The target is an XRE family antitoxin from Lactobacillaceae.

Target sequence: MSYIADYTNSYDIRGQRITITAPARFDENTGKVIADLELDDHAAKLALEKYRRKFDIISPTDLKTLRHHWNFSQEKFAEFLGWNVATIALYEAGALPSISDNRLLKILIKNPKLMEKFIEDSEKEEL

Starting minibinder sequence: MSKGMTKEELKKLFKANPELIEKIQKKQGLSEEEFIEAGSKIRGMNPFFMLVMLRQNAKMPKN

Modelled complex:
Amino acid sequence: MSYIADYTNSYDIRGQRITITAPARFDENTGKVIADLELDDHAAKLALEKYRRKFDIISPTDLKTLRHHWNFSQEKFAEFLGWNVATIALYEAGALPSISDNRLLKILIKNPKLMEKFIEDSEKEEL
Amino acid sequence: MSKGMTKEELKKLFKANPELIEKIQKKQGLSEEEFIEAGSKIRGMNPFFMLVMLRQNAKMPKN
Repeated sequence: MSYIADYTNSYDIRGQRITITAPARFDENTGKVIADLELDDHAAKLALEKYRRKFDIISPTDLKTLRHHWNFSQEKFAEFLGWNVATIALYEAGALPSISDNRLLKILIKNPKLMEKFIEDSEKEEL
Repeated sequence: MSKGMTKEELKKLFKANPELIEKIQKKQGLSEEEFIEAGSKIRGMNPFFMLVMLRQNAKMPKN
């Protein structure tokens, strides 16, 4: 019927060719790769991960850690940043942030004193 | 160079995947318009990767 084996595939991500070897499903009779939603999604996520490492882009895990460390819901974090909540949801699912969003988030992760100051200022504005 | 999806392309993608989109909107409490707006601003996002992200979002905890 079918079997799982390593398959090397290339992805075009922001004009960069990203090559990944990951498990894929093959037709036993033709020896050709066939669709498998979970395996193909996993390979795509590995390609995005490789792109993030190559271009120094914040990971979804780092973003969640930042948000949870400061006790923000996705809604409150988006409000704090002045962003659409769906943007946070997509970034945490693995979408690549813009260059400016990536820079801002990395600064906030690296500078907890700055983050404390921004939180204090935002709370004063709510008074 | 990949610019990402237009709002029209995102609407077509959502129409082609109604059960997935309904699941995500119910889980997140967000409108289709909010996802279209956010998605249209993400560079390098083609329909293939957008569906991967939407399926991942559907699996994630709400908060």

Every structure described here, and every gain, loss or lack of change, is a computational estimate rather than a measurement.

Q: The binder's Q56, on helix 4, hydrogen-bonds to target K45 and rests against target A93. What does the swap Q56K do?

A: Predicted affinity falls sharply, so the starting design remains the incumbent, the best design so far. The variant cannot be placed reliably on the target. A likely cause is that lysine brings a positive charge up to target K45, turning a hydrogen bond into repulsion.

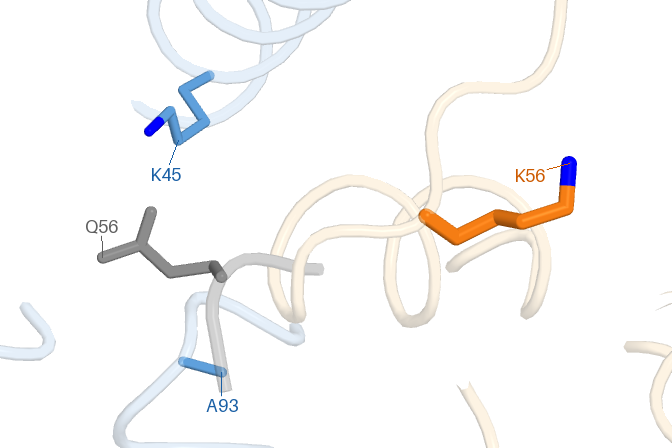
Q56K is overlaid on the incumbent's pose near target K45 and A93, with the old side chain gray, the new one orange and target residues blue. Dashes in these pictures mark polar contacts in a single prediction; the discussion ignores those that don't recur across predictions.

Q: On helix 3, binder A38 sits against target A86 and T87, while L54 on helix 4 only grazes target L90. How do A38T and L54F fare together?

A: The calculation strongly disfavors the pair. T38 meets target A86 and L90, and F54 also presses on L90. The binder shifts, bringing its M45 against target L96 and breaking the hydrogen bond from its E34 backbone to target N84. Added bulk probably displaces it, though either swap could be responsible.

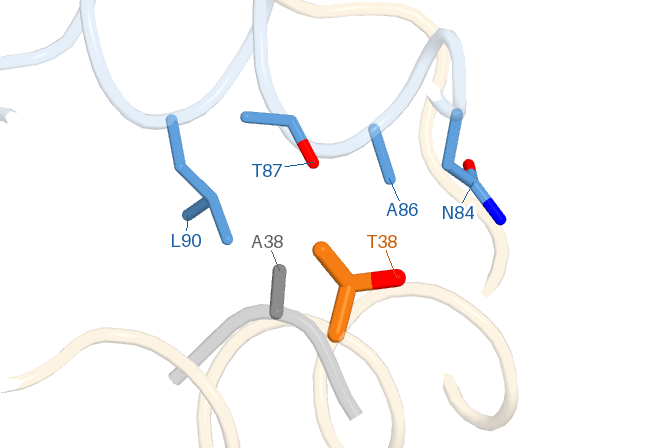
A38T is shown with target N84, A86, T87 and L90.

Q: Binder R55, on helix 4, lies against target L37 and forms a salt bridge with target D41. What follows from R55M?

A: This swap is expected to reduce affinity greatly, and no dependable bound arrangement emerges. Methionine offers a long nonpolar chain that might suit L37, but it has no charge to pair with D41. That suggests the salt bridge is an important anchor.

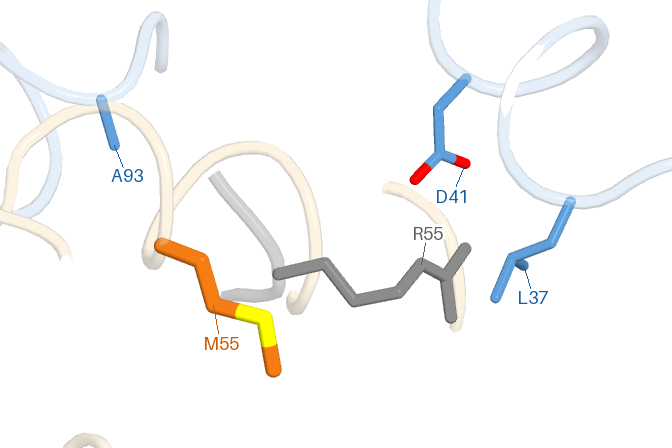
R55M is overlaid on the incumbent's pose beside target L37, D41 and A93.

Q: N57, also on the binder's helix 4, makes only glancing contact with target A89 and A93. What is the effect of N57L?

A: Predicted affinity rises, and this variant becomes the incumbent. L57 settles against both alanines, while binder V52 and Q56 gain packing against target K45. The alanines' methyl groups offer nothing for an amide to hydrogen-bond with, so a nonpolar, helix-friendly leucine is plausibly the better match.

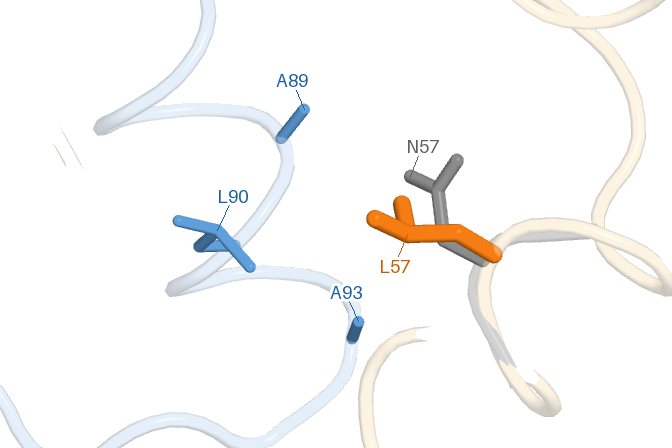
N57L appears alongside target A89, L90 and A93.

Q: On helix 4, binder F49 nestles among target Y11, I13, A44 and L48, and binder Q56 contacts target K45 and A93, hydrogen-bonding to the lysine. What happens with F49E and Q56Y?

A: The combination is predicted to weaken binding and is set aside. E49 merely brushes target D12 and I13, and binder F48 loses target Y11. Y56 still touches K45 and A93 but lacks the hydrogen bond. The cost could come from that loss, from placing a negative charge in a nonpolar patch beside D12, or from both.

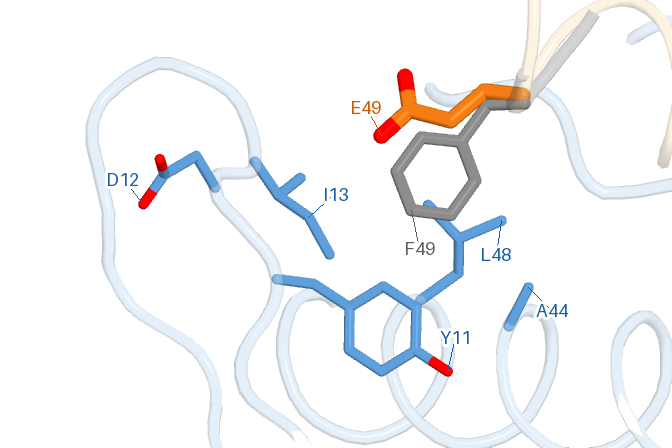
F49E is drawn among target Y11, D12, I13, A44 and L48.

Q: Binder E34, on helix 3, hydrogen-bonds through its backbone to target N84. How does E34S compare with the incumbent?

A: Predicted affinity is essentially unchanged, and the incumbent keeps E34. Serine makes the same hydrogen bond. Because that bond uses the main chain, the identity of the side chain probably matters little.

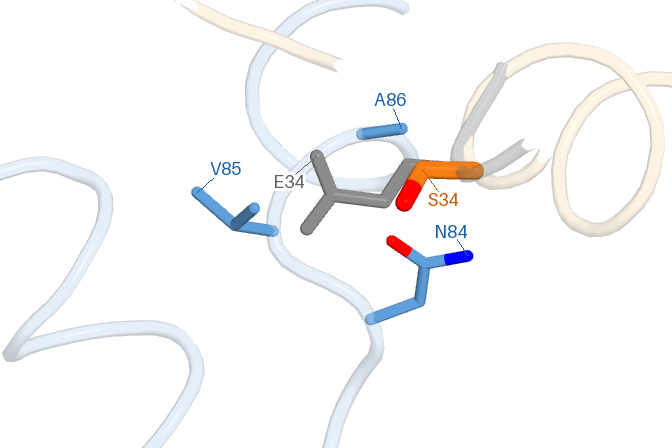
E34S is shown near target N84, V85 and A86.

Q: Along helix 4, binder V52 touches target D41, A44 and K45, while binder R55 contacts target L37 and pairs with D41. What comes of V52L with R55L?

A: Together they are expected to hurt badly. L52 keeps the valine's partners, but L55 hardly reaches L37 or D41. Binder M53 loses target L48, and a new hydrogen bond joins the backbones of binder G44 and target R14. Given the R55M result, the missing salt bridge is the likeliest cause. The effect of V52L alone is unknown.

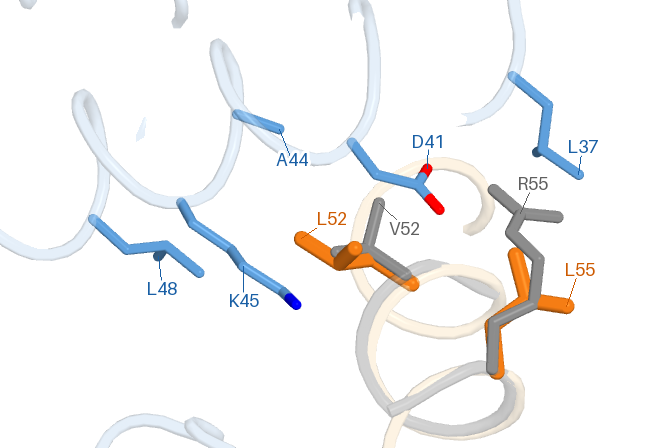
V52L and R55L appear with target L37, D41, A44, K45 and L48.

Q: Binder K59, on helix 4, holds its positive charge close to that of target K45. What does K59R change?

A: The calculation has no clear preference, so K59 stays. Arginine forms a salt bridge with target D41 but remains near K45. Perhaps the new pairing adds little because binder R55 already engages D41 and the repulsion persists.

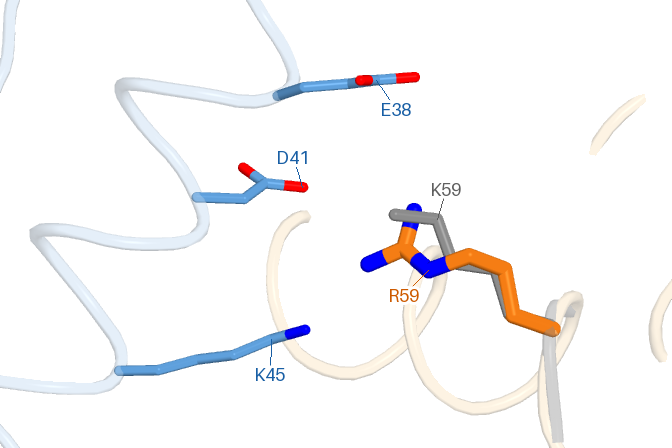
K59R is pictured with target E38, D41 and K45.

Q: Binder E37, on helix 3, skims target N84, and binder R55 engages target L37 and D41. What results from combining E37W with R55M?

A: Predicted affinity falls steeply, and the model finds no trustworthy placement for the variant. R55M did much the same alone in the starting design, so losing the charge pair could account for the whole result. Little can be learned here about the tryptophan.

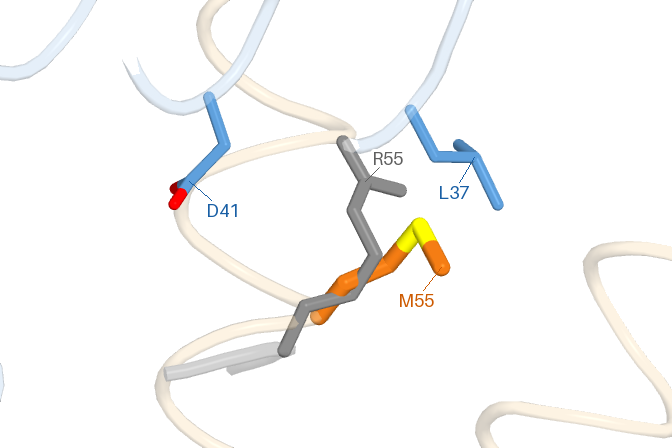
R55M is shown beside target L37 and D41.

Q: Binder E37 has only that light contact with target N84, and binder L57 rests on target A89 and A93. How do E37A and L57F perform?

A: They are predicted to weaken binding substantially. A37 still just brushes N84, while F57 keeps A89 but loses A93. Binder V52 and Q56 also give up the packing against target K45 that arrived with N57L. The rigid ring probably fits this surface less well than leucine, although a contribution from E37A cannot be excluded.

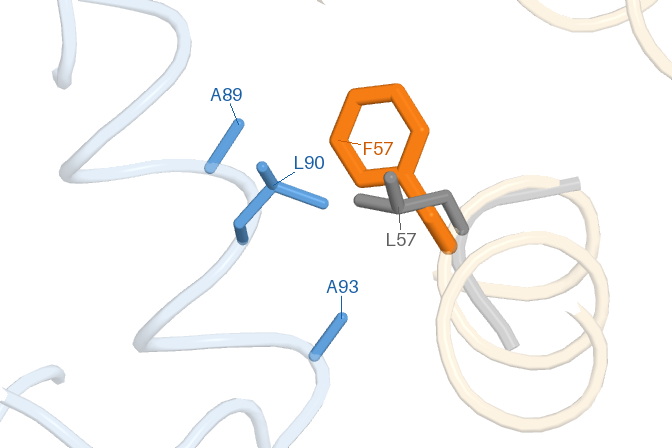
L57F is drawn with target A89, L90 and A93.

Q: Binder F35, on helix 3, leans on target A86 and L90. Where does F35L lead?

A: The swap is expected to enhance affinity, and it joins N57L in the incumbent. In this model L35 only grazes A86, while binder L57 gains contact with L90. Removing the ring may let neighboring side chains settle more closely, since the contacts of L35 itself do not explain the gain.

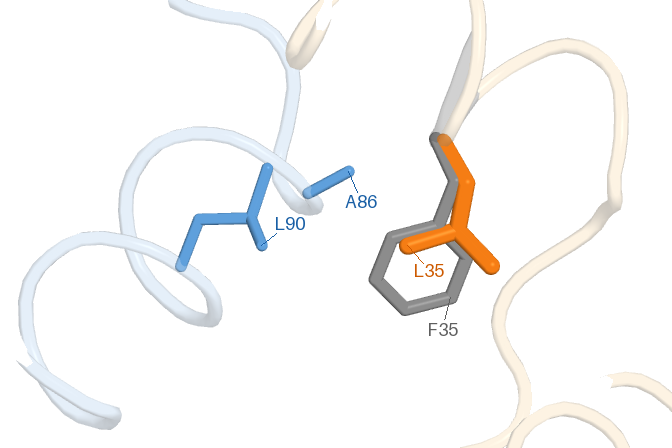
F35L appears next to target A86 and L90.

Q: In the binder's loop before helix 4, R43 hydrogen-bonds through its backbone to target R14. On the helix, binder M53 touches target L48, G94 and A95. What do R43P and M53I do together?

A: The calculation favors this variant, and both swaps are carried forward. P43 keeps the hydrogen bond and adds packing against target R14 and S98. I53 trades target L48 for A93 while retaining G94 and A95. Elsewhere, binder M45 loses target A95, and binder L57 loses target L90. Proline may stiffen the loop and ease repulsion from R14, and the compact isoleucine may suit its small neighbors, but neither swap can be credited separately.

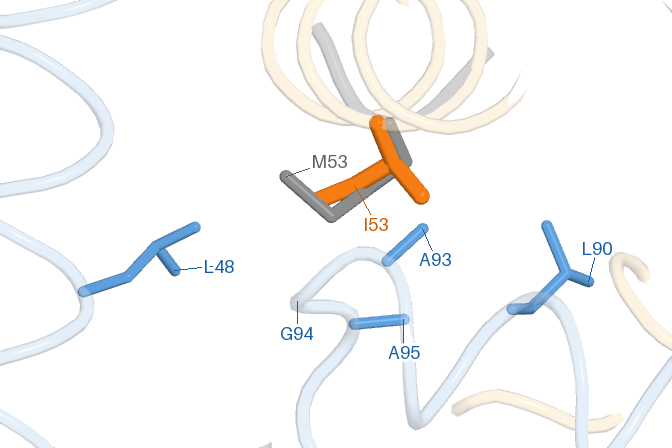
M53I is shown among target L48, L90, A93, G94 and A95.

Q: Binder E34 still holds target N84 through its backbone. What happens when E34R reverses its charge?

A: Predicted affinity stays about level, and the swap is not kept. R34 preserves the hydrogen bond and adds contact with target V85. With serine and arginine each performing like glutamate, the backbone appears to be what counts here.

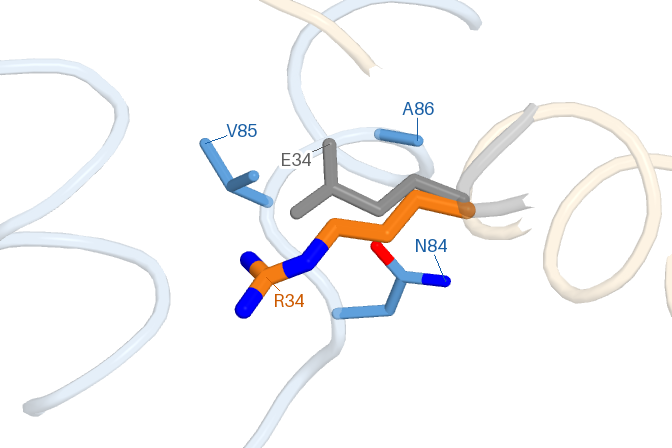
E34R is pictured near target N84, V85 and A86.

Q: The methyl group of binder A38, on helix 3, lies against target A86 and T87. How does A38L fare?

A: It is expected to reduce affinity by a wide margin. L38 touches target N84 and A86 but leaves T87. The binder loses backbone hydrogen bonds from E34 to target N84 and from N63 to target R67, and its I42 parts from target Y91. The variant containing A38T also lost the N84 bond, which suggests that helix 3 needs a very small residue here to sit close.

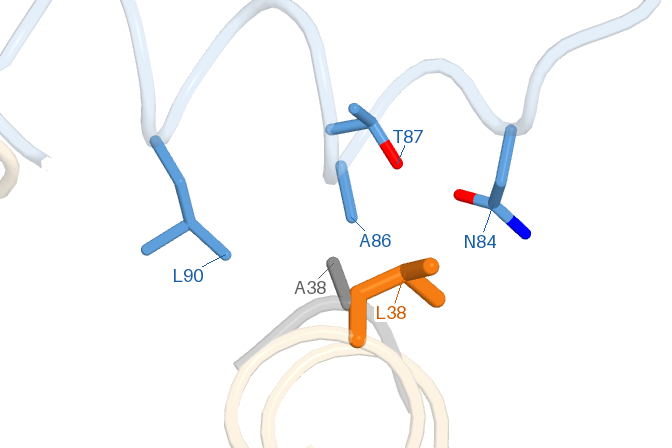
A38L is drawn with target N84, A86, T87 and L90.

Q: Binder Q56, on helix 4, hydrogen-bonds to target K45 and lies against both K45 and A93. What is the outcome of Q56D?

A: It is expected neither to help nor to hurt appreciably, so Q56 remains. D56 stays against K45 and forms a salt bridge with it, but no longer reaches A93. The gain and loss may cancel. Set beside Q56K, this suggests that the position needs a partner compatible with the target's lysine, whether neutral or acidic.

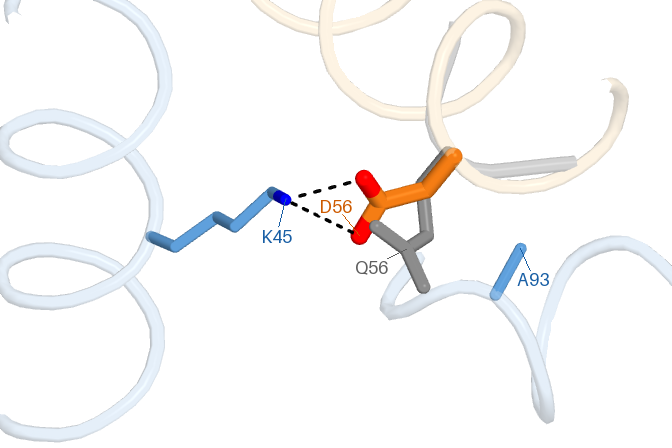
Q56D appears beside target K45 and A93.

Q: Binder F49, on helix 4, spans target Y11, I13, A44 and L48. What does F49I bring?

A: Predicted affinity hardly moves, and the incumbent retains F49. Of the ring's partners, I49 keeps only L48, while a salt bridge appears elsewhere between binder K62 and target E75. The local contacts do not explain this tolerance. The distant bridge may compensate, or nonpolar character may be enough, which would fit the poorer showing of the variant containing F49E.

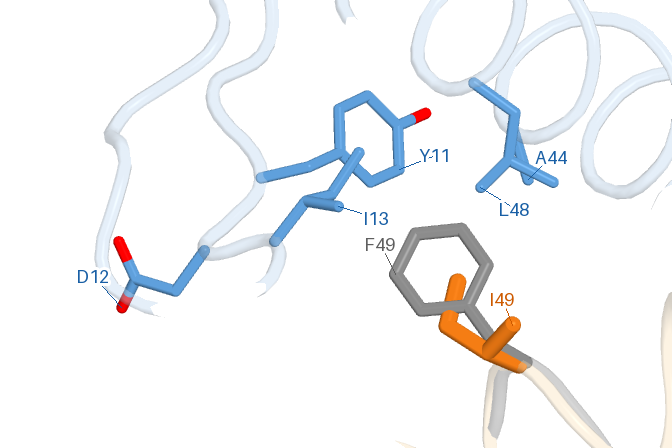
F49I is shown among target Y11, D12, I13, A44 and L48.

Q: Binder E37, on helix 3, makes only faint contact with target N84. What does shortening it with E37D do?

A: The calculation rates the two about equally, and E37 stays. D37 gains a hydrogen bond to N84. Such a bond may simply replace bonds to water, leaving little net benefit.

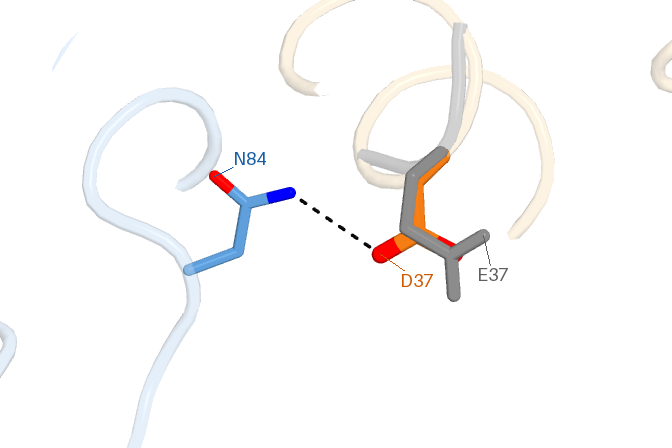
E37D is pictured with target N84.

The best design overall carries F35L, R43P, M53I and N57L. It is predicted to bind far more strongly than the starting design, and its interface is modelled with confidence.

Final sequence: MSKGMTKEELKKLFKANPELIEKIQKKQGLSEEELIEAGSKIPGMNPFFMLVILRQLAKMPKN

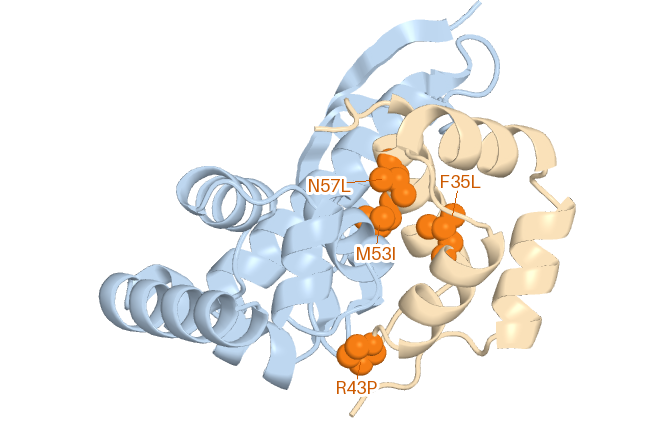
The final complex shows the target in pale blue and the binder in pale orange, with side chains that differ from the start as orange spheres.

The predictions favor a binder whose helix 4 combines charge matching with well-fitted nonpolar packing. They call for arginine at 55 to pair with target D41, and a hydrogen-bond acceptor at 56, glutamine or aspartate, for target K45. Leucine at 57 suits target A89 and A93. Position 49 accepts phenylalanine or isoleucine against target L48, with binder F48 and V52 covering target A44 nearby. Isoleucine at 53, facing target A93, G94 and A95, is favored in combination with proline at loop position 43, beside target R14 and S98.

On helix 3, the calculation prefers alanine at 38, against target A86 and T87, and leucine at 35, which contacts target L90 in the final model. Position 34 tolerates varied side chains while its backbone holds target N84.

The predictions argue against removing the arginine at 55, putting lysine at 56 or enlarging 38. Glutamate at 49 and phenylalanine at 57 also look risky, though each appears only alongside another swap. Extra polar contacts from 37 or 59 bring no clear predicted gain.